User: The target is an ankyrin repeat domain-containing protein from unclassified Gemmatimonadota.

Target sequence: MEAAQEIFDVVRAGDVSRLQALLATNPGLANVRNDRGHSPVLIAQYHRRPEAVAALLAAGPDLDIFDAASVGRTERVAELLDRDPSLVNAYSSDGFYPLGLAAFFAHPDTVRLLLSRGADVAQVARNPMKVQPR

Starting nanobody, numbered sequentially: QVQLQESGGGLVQAGGSLRLSCAASGSVLSIWGMGWYRQAPGKEREFVAAILFNGSTDYADSVKGRFTISRDNAKNTVYLQMNSLKPEDTAVYYCAVKLLGDGDKLYWGQGTQVTVSS

In silico complex, binder last:
């Protein structure tokens, strides 16, 4: 099994020992993206694996706006928006958005920053839980 | 993995009430929203109601004012209180759950029959 595919399986399972071994051998594995464009950080966060998230963040990964919003890295969100303000209401490949992720994972400082930068409070996920747009 | 257990369907006269329940288990996953869809014989499955992680709700126009969706976060259970039932509400009602991390996928219950007689 390729180490790049293994890291996603390991973070879903929350196997921190194997994760740390993979990152010790190749820290760049923290930056790989799966076929949906998701990072190991985002997958670990989605699966409620806080120890895996901490281990990945310690490797110094290059967080995109969805990663940063999901883990509450407010300064990284600000840096990304300084470079590209259009990211503020962007959709991830699976239909989520920075404000929704920051709110879901309860990061109030990140929520406040996103709102101050023009995040749309009425934004809705593109996933089909509703038949009507909001 | 999420498993859905539905209950509460049955036969009721027009003007009556029913309360549907759906419990989600399997547990460490991030639930974005829970809701209900329905499918009458010979028709497409249609949205009825949803409640999101933040408490926001949405309803199909045909049920607004008659149906109320609610959620018990401690039990990962969604409820649909159906009042003032009409024969056109007759359908199989399906629980649906949306998780973070699974793309566009909804997880579906087995369905529970609601029959409203005139």
């Amino acid at each position: 099994m390729e180490a790049a595919q293994e890291i996603f399986d390991v973070v879903r399972a929350g196997d921190v020992s194997r994760l740390q071994a993979l990152l010790a051998t190749n820290p760049g594995l923290a930056n790989v993206r799966n076929d949906r464009g998701h990072s190991p950080v985002l997958i670990a966060q989605y699966h409620r694996r806080p120890e895996a998230v901490a281990a990945l963040l310690a490797a110094g990964p290059d967080l995109d706006i969805f990663d940063a919003a999901s883990v509450g890295r407010t300064e990284r969100v600000a840096e990304l928006l300084d470079r590209d303000p259009s990211l503020v209401n962007a959709y991830s490949s699976d239909g989520f958005y920075p404000l929704g992720l920051a709110a879901f994972f309860a990061h109030p400082d990140t929520v406040r920053l996103l709102l101050s930068r023009g995040a749309d409070v009425a934004q809705v996920a593109r996933n089909p839980m509703k038949v009507q747009p909001r | 993995q999420v498993q859905l257990q539905e209950s509460g369907g049955g036969l009721v006269q027009a003007g009556g009430s029913l309360r549907l329940s759906c419990a989600a288990s399997g547990s460490v996953l991030s639930i974005w929203g829970m809701g209900w869809y329905r499918q009458a014989p010979g028709k497409e499955r249609e949205f009825v109601a949803a409640i999101l992680f933040n408490g926001s709700t949405d309803y199909a126009d045909s049920v607004k004012g008659r149906f109320t969706i609610s959620r018990d976060n401690a039990k990962n259970t969604v409820y649909l209180q159906m009042n003032s039932l009409k024969p056109e509400d007759t359908a199989v009602y399906y629980c649906a759950v949306k998780l973070l991390g699974d793309g566009d996928k909804l997880y579906w219950g087995q369905g529970t029959q609601v029959t409203v007689s005139s």

All structures and binding outcomes here are predicted, not measured.

Does L to F at position 100 of the nanobody favour binding or disfavour it?

Advisor: The prediction disfavours it. In CDR3, L100 nestles among the target's Y46, F96, L101, F104 and F105, whereas the mutant cannot be placed reliably. Phenylalanine is also hydrophobic, but probably too bulky for this pocket. The starting design remains the current lead.

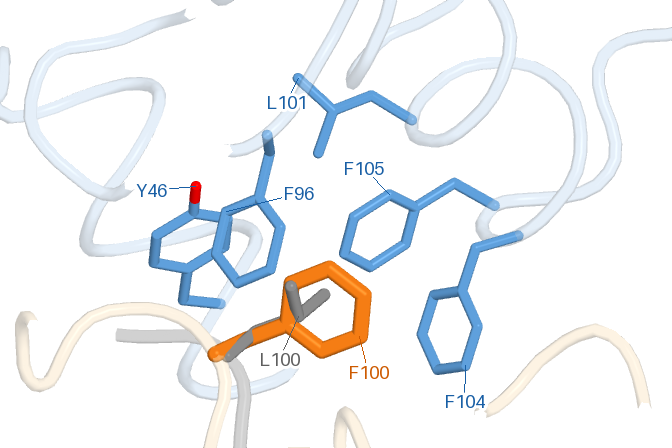
L to F at position 100, with the old side chain gray, the new one orange and the target's Y46, F96, L101, F104 and F105 blue. The close-ups each come from a single predicted structure, whose polar contacts are dashed; the description keeps to bonds found in a majority of the models.

User: Suppose F to L at position 53 were present. Would binding be poorer?

Advisor: Yes, far poorer, the prediction says. This CDR2 ring lies against the target's A103 and F104, and with leucine no convincing complex emerges. A broad aromatic face seems to matter here.

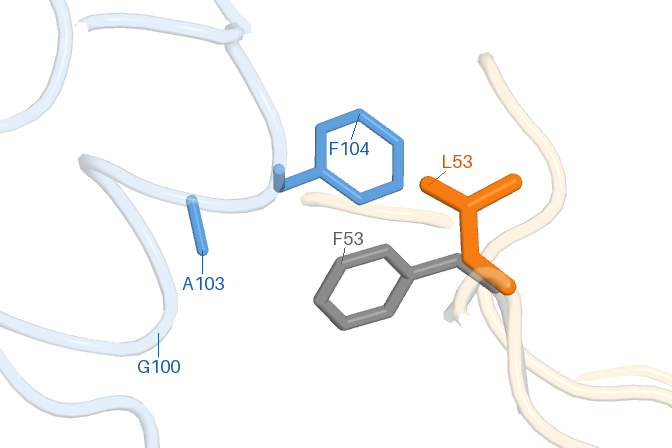
F to L at position 53, overlaid on the earlier pose beside the target's A103 and F104.

User: Is W to G at position 32 a gain or a loss?

Advisor: A large predicted loss. W32 in CDR1 spans the target's F96, Y97, G100, F104 and A125. Glycine leaves no side chain to fill that space, which likely explains why the mutant finds no dependable binding position.

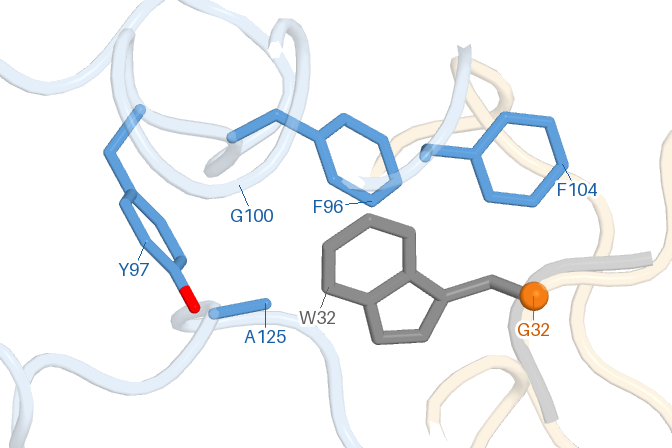
W to G at position 32, overlaid on the earlier pose with the target's F96, Y97, G100, F104 and A125.

User: Does L to F at position 99 favour binding?

Advisor: It is predicted to disfavour it. L99 in CDR3 only grazes the target's F96, and the new ring finds no consistent partner. Elsewhere, the binder's Y37 gains contact with target K130, but its S30 loses a hydrogen bond to the backbone of target Y46, so the cost may be indirect.

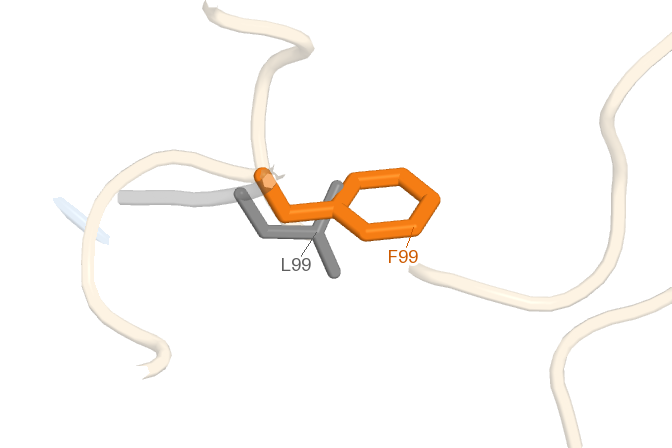
L to F at position 99, with no target residue near enough to draw.

User: With L to Q at position 100, would the nanobody be a poorer binder?

Advisor: Yes, a much poorer one in the prediction. Leucine's fit in the target's aromatic pocket gives way to an uncertain placement. Burying a polar amide there is probably costly. Together with the phenylalanine mutant, this suggests that both shape and hydrophobicity count.

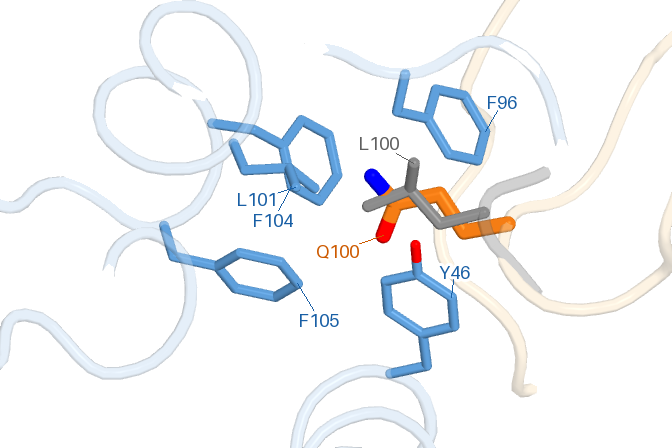
L to Q at position 100, among the target's Y46, F96, L101, F104 and F105.

User: Is V to T at position 28 a gain or a loss?

Advisor: A predicted gain. Valine in CDR1 just brushes the target's H47 and R48. Threonine hydrogen-bonds to H47, and its backbone to R48, so a hydroxyl on a similarly sized side chain seems to suit this polar edge. Nearby, the binder's L29 gains contact with target Y46, while S30 trades its bond to target R48 for a backbone pairing with Y46. The binder's K98 also bonds to the backbone of target N127. This mutant becomes the current lead.

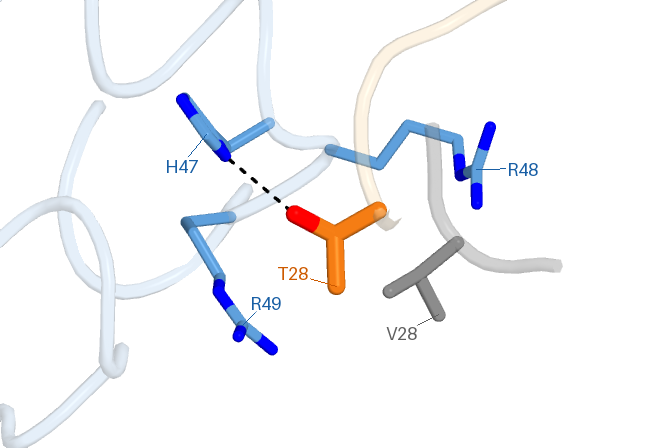
V to T at position 28, near the target's H47, R48 and R49.

User: On that lead, does L to I at position 52 help or hinder binding?

Advisor: It is expected to hinder it. Leucine in CDR2 rests against the target's V131, while isoleucine merely skims target Y97. The backbone pairing of binder S30 with target Y46 also disappears. Branching closer to the backbone may fit less well.

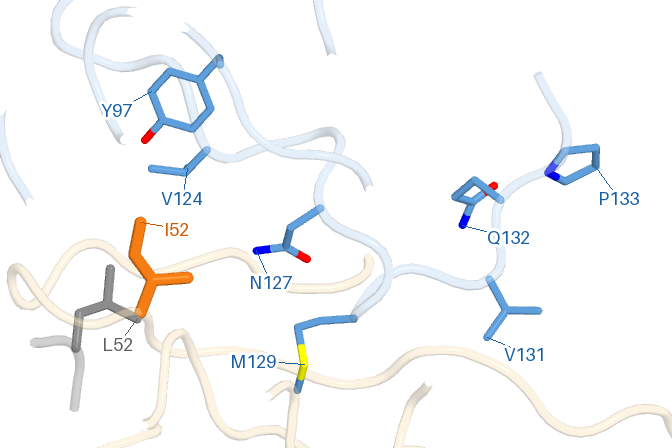
L to I at position 52, with the target's Y97 and V131.

User: Suppose we had D to E at position 104. Would binding suffer?

Advisor: Yes, by prediction. D104 in CDR3 makes a salt bridge with the target's R36 and a backbone hydrogen bond to its N127. Glutamate simply leans on N127, and binder K98 loses its bond to that residue, although binder G101 gains one to target D94. The charge is unchanged, so the extra length probably misplaces it.

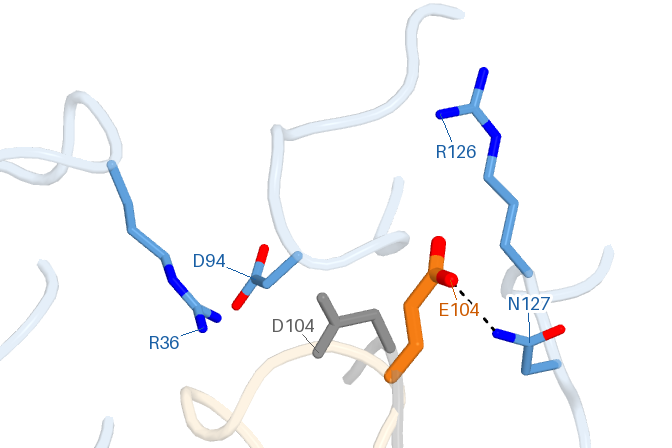
D to E at position 104, near the target's R36, D94 and N127.

User: Gain or loss for F to V at position 53?

Advisor: A large computed loss. The ring's contact with the target's A103 and F104 gives way to a complex with no trustworthy arrangement. As with leucine, a smaller aliphatic side chain apparently cannot cover this patch.

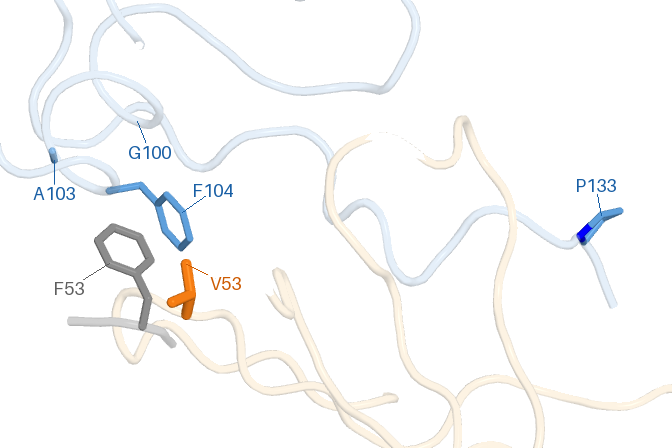
F to V at position 53, beside the target's G100, A103 and F104.

User: Does K to H at position 98 favour binding or disfavour it?

Advisor: Disfavours it, as modelled. This CDR3 lysine lies along the target's F96, P128 and M129 and bonds to the N127 backbone. Histidine still touches F96 and M129 and bonds to N127, but the binder's L106 picks up P128 instead, and its F47 and D58 lose contact with target K130. The shorter, stiffer side chain may shift how the framework sits.

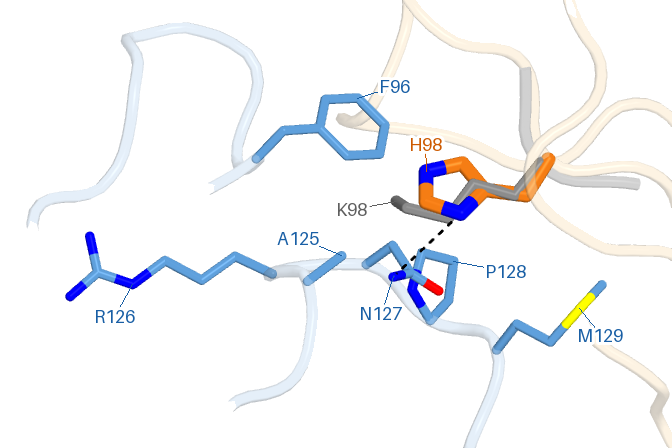
K to H at position 98, with the target's F96, N127, P128 and M129.

User: Would D to N at position 104 make a poorer binder?

Advisor: Yes, a poorer one is predicted. Neutral asparagine gives up the salt bridge to the target's R36 and the bond to its N127, making only glancing contact with target D94, G95 and R126. Binder K98 again loses its bond to N127. Alongside glutamate, this suggests the site needs both aspartate's charge and its length.

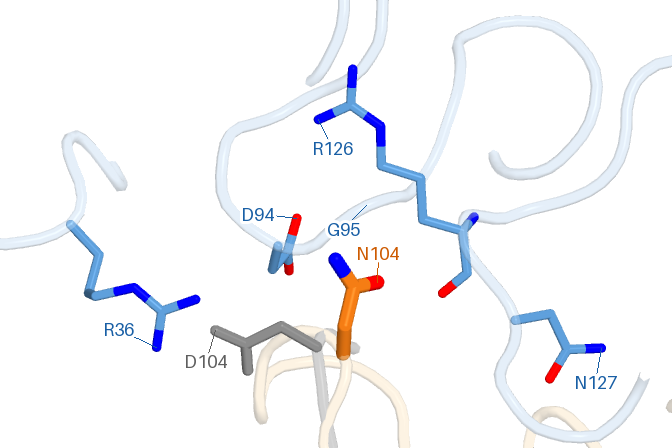
D to N at position 104, near the target's R36, D94, G95, R126 and N127.

User: Is S to T at position 56 a gain or a loss?

Advisor: A predicted loss. Neither side chain at this CDR2 position holds a lasting contact with the target. Yet the binder's D58, K98 and D104 lose their links to target K130, N127 and R36 respectively. Nothing local explains why.

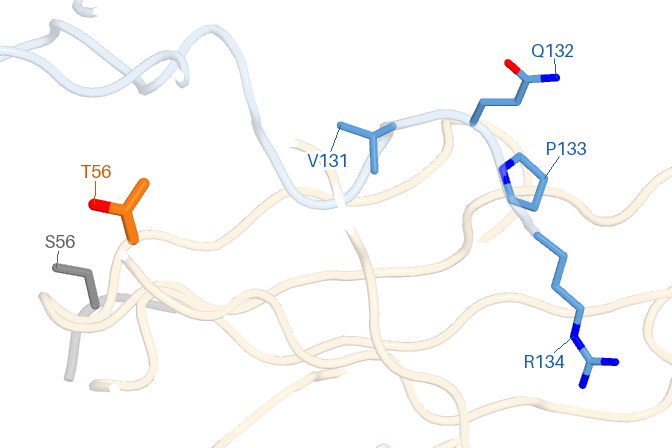
S to T at position 56, with the target's V131, Q132, P133 and R134.

User: Does L to R at position 52 favour binding?

Advisor: The prediction strongly disfavours it. Where leucine meets the target's V131, arginine leaves the whole placement in doubt. A long, charged side chain probably suits this nonpolar contact even less than isoleucine does.

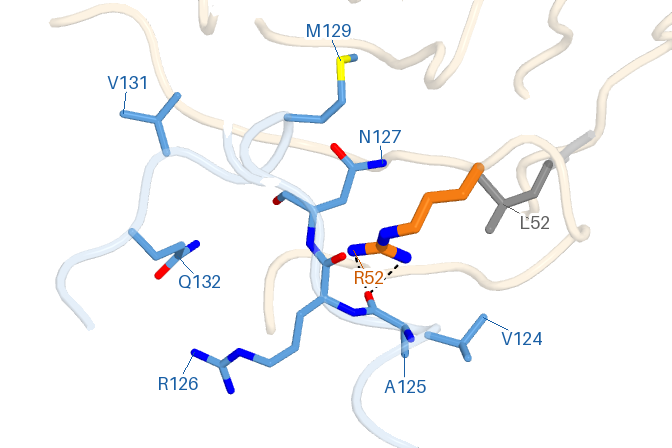
L to R at position 52, near the target's N127, M129 and V131.

User: Suppose A to V at position 50 were present. Would binding be weaker?

Advisor: Yes, weaker in the model. Both side chains at this CDR2 position touch the target's M129, but with valine the salt bridge from binder D104 to target R36 is lost. The added bulk brings no new partner and may nudge the interface.

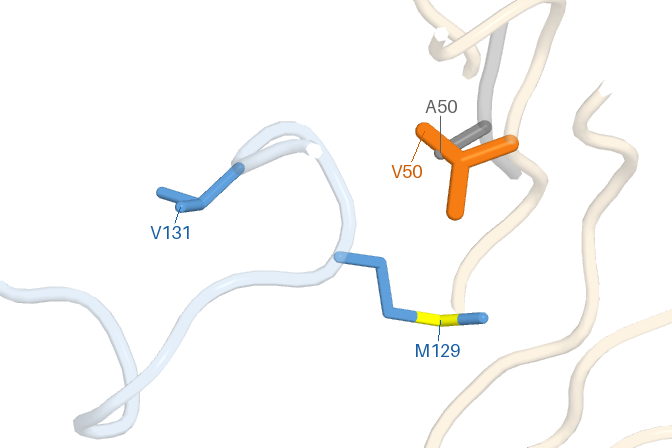
A to V at position 50, beside the target's M129 and V131.

User: Is L to F at position 29 a gain or a loss?

Advisor: A large predicted gain. Leucine in CDR1 touches the target's Y46 and H47, with a backbone bond to its R48. Phenylalanine keeps only the H47 contact, and binder T28 loses a hydrogen bond to that histidine. However, binder S30 now rests against target Y46, and framework Y37 meets target Q132 and bonds to its backbone. Ring-to-ring contact with H47 may seat the nanobody better, though the contacts alone don't explain so large a gain. This mutation is kept.

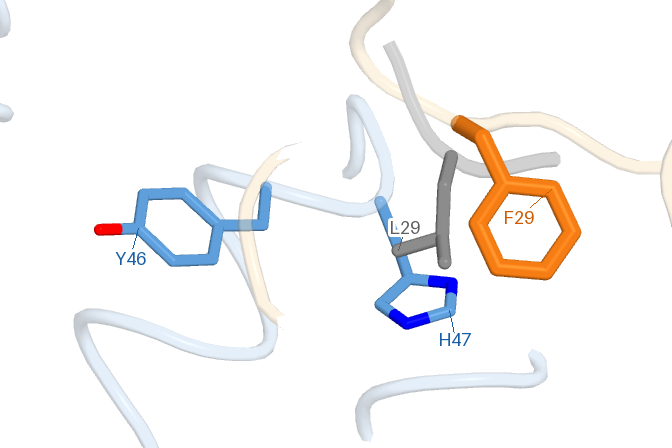
L to F at position 29, beside the target's Y46 and H47.

User: Which design is best overall, and what does this target want?

Advisor: The best carries V to T at position 28 and L to F at position 29. It is predicted to bind far better than the start, with a confidently modelled interface.

Final sequence: QVQLQESGGGLVQAGGSLRLSCAASGSTFSIWGMGWYRQAPGKEREFVAAILFNGSTDYADSVKGRFTISRDNAKNTVYLQMNSLKPEDTAVYYCAVKLLGDGDKLYWGQGTQVTVSS

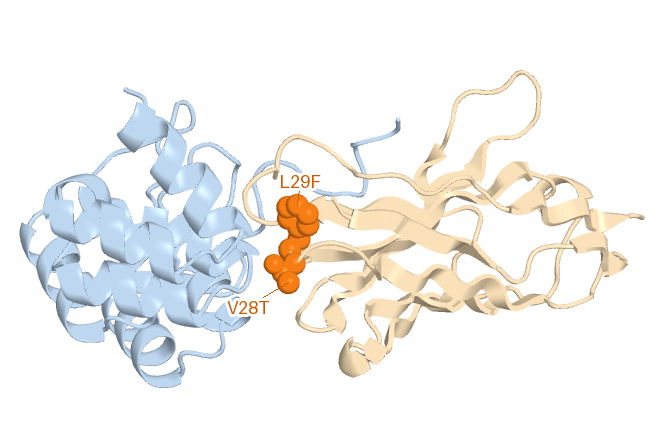
The final complex, with the target pale blue, the nanobody pale orange and the side chains changed at positions 28 and 29 as orange spheres.

The predictions favour closely fitted hydrophobic side chains on the target's aromatic helical surface: the binder's W32 across target F96, Y97 and F104, its F53 against target A103 and F104, and its L100 in the neighbouring pocket. Beside the target's H47, they favour a small polar threonine at binder position 28 and an aromatic ring at 29.

Along the target's loop from N127 to V131, they prefer the binder's small A50, nonpolar L52 and long K98, while the binder's short, acidic D104 pairs with target R36.

They argue against shrinking binder positions 32 or 53, putting a ring or polar group at 100, placing a positive charge at 52, and lengthening or neutralising 104. Extra bulk at 50, 56 or 99 is also disfavoured, and even conservative swaps can disturb distant contacts.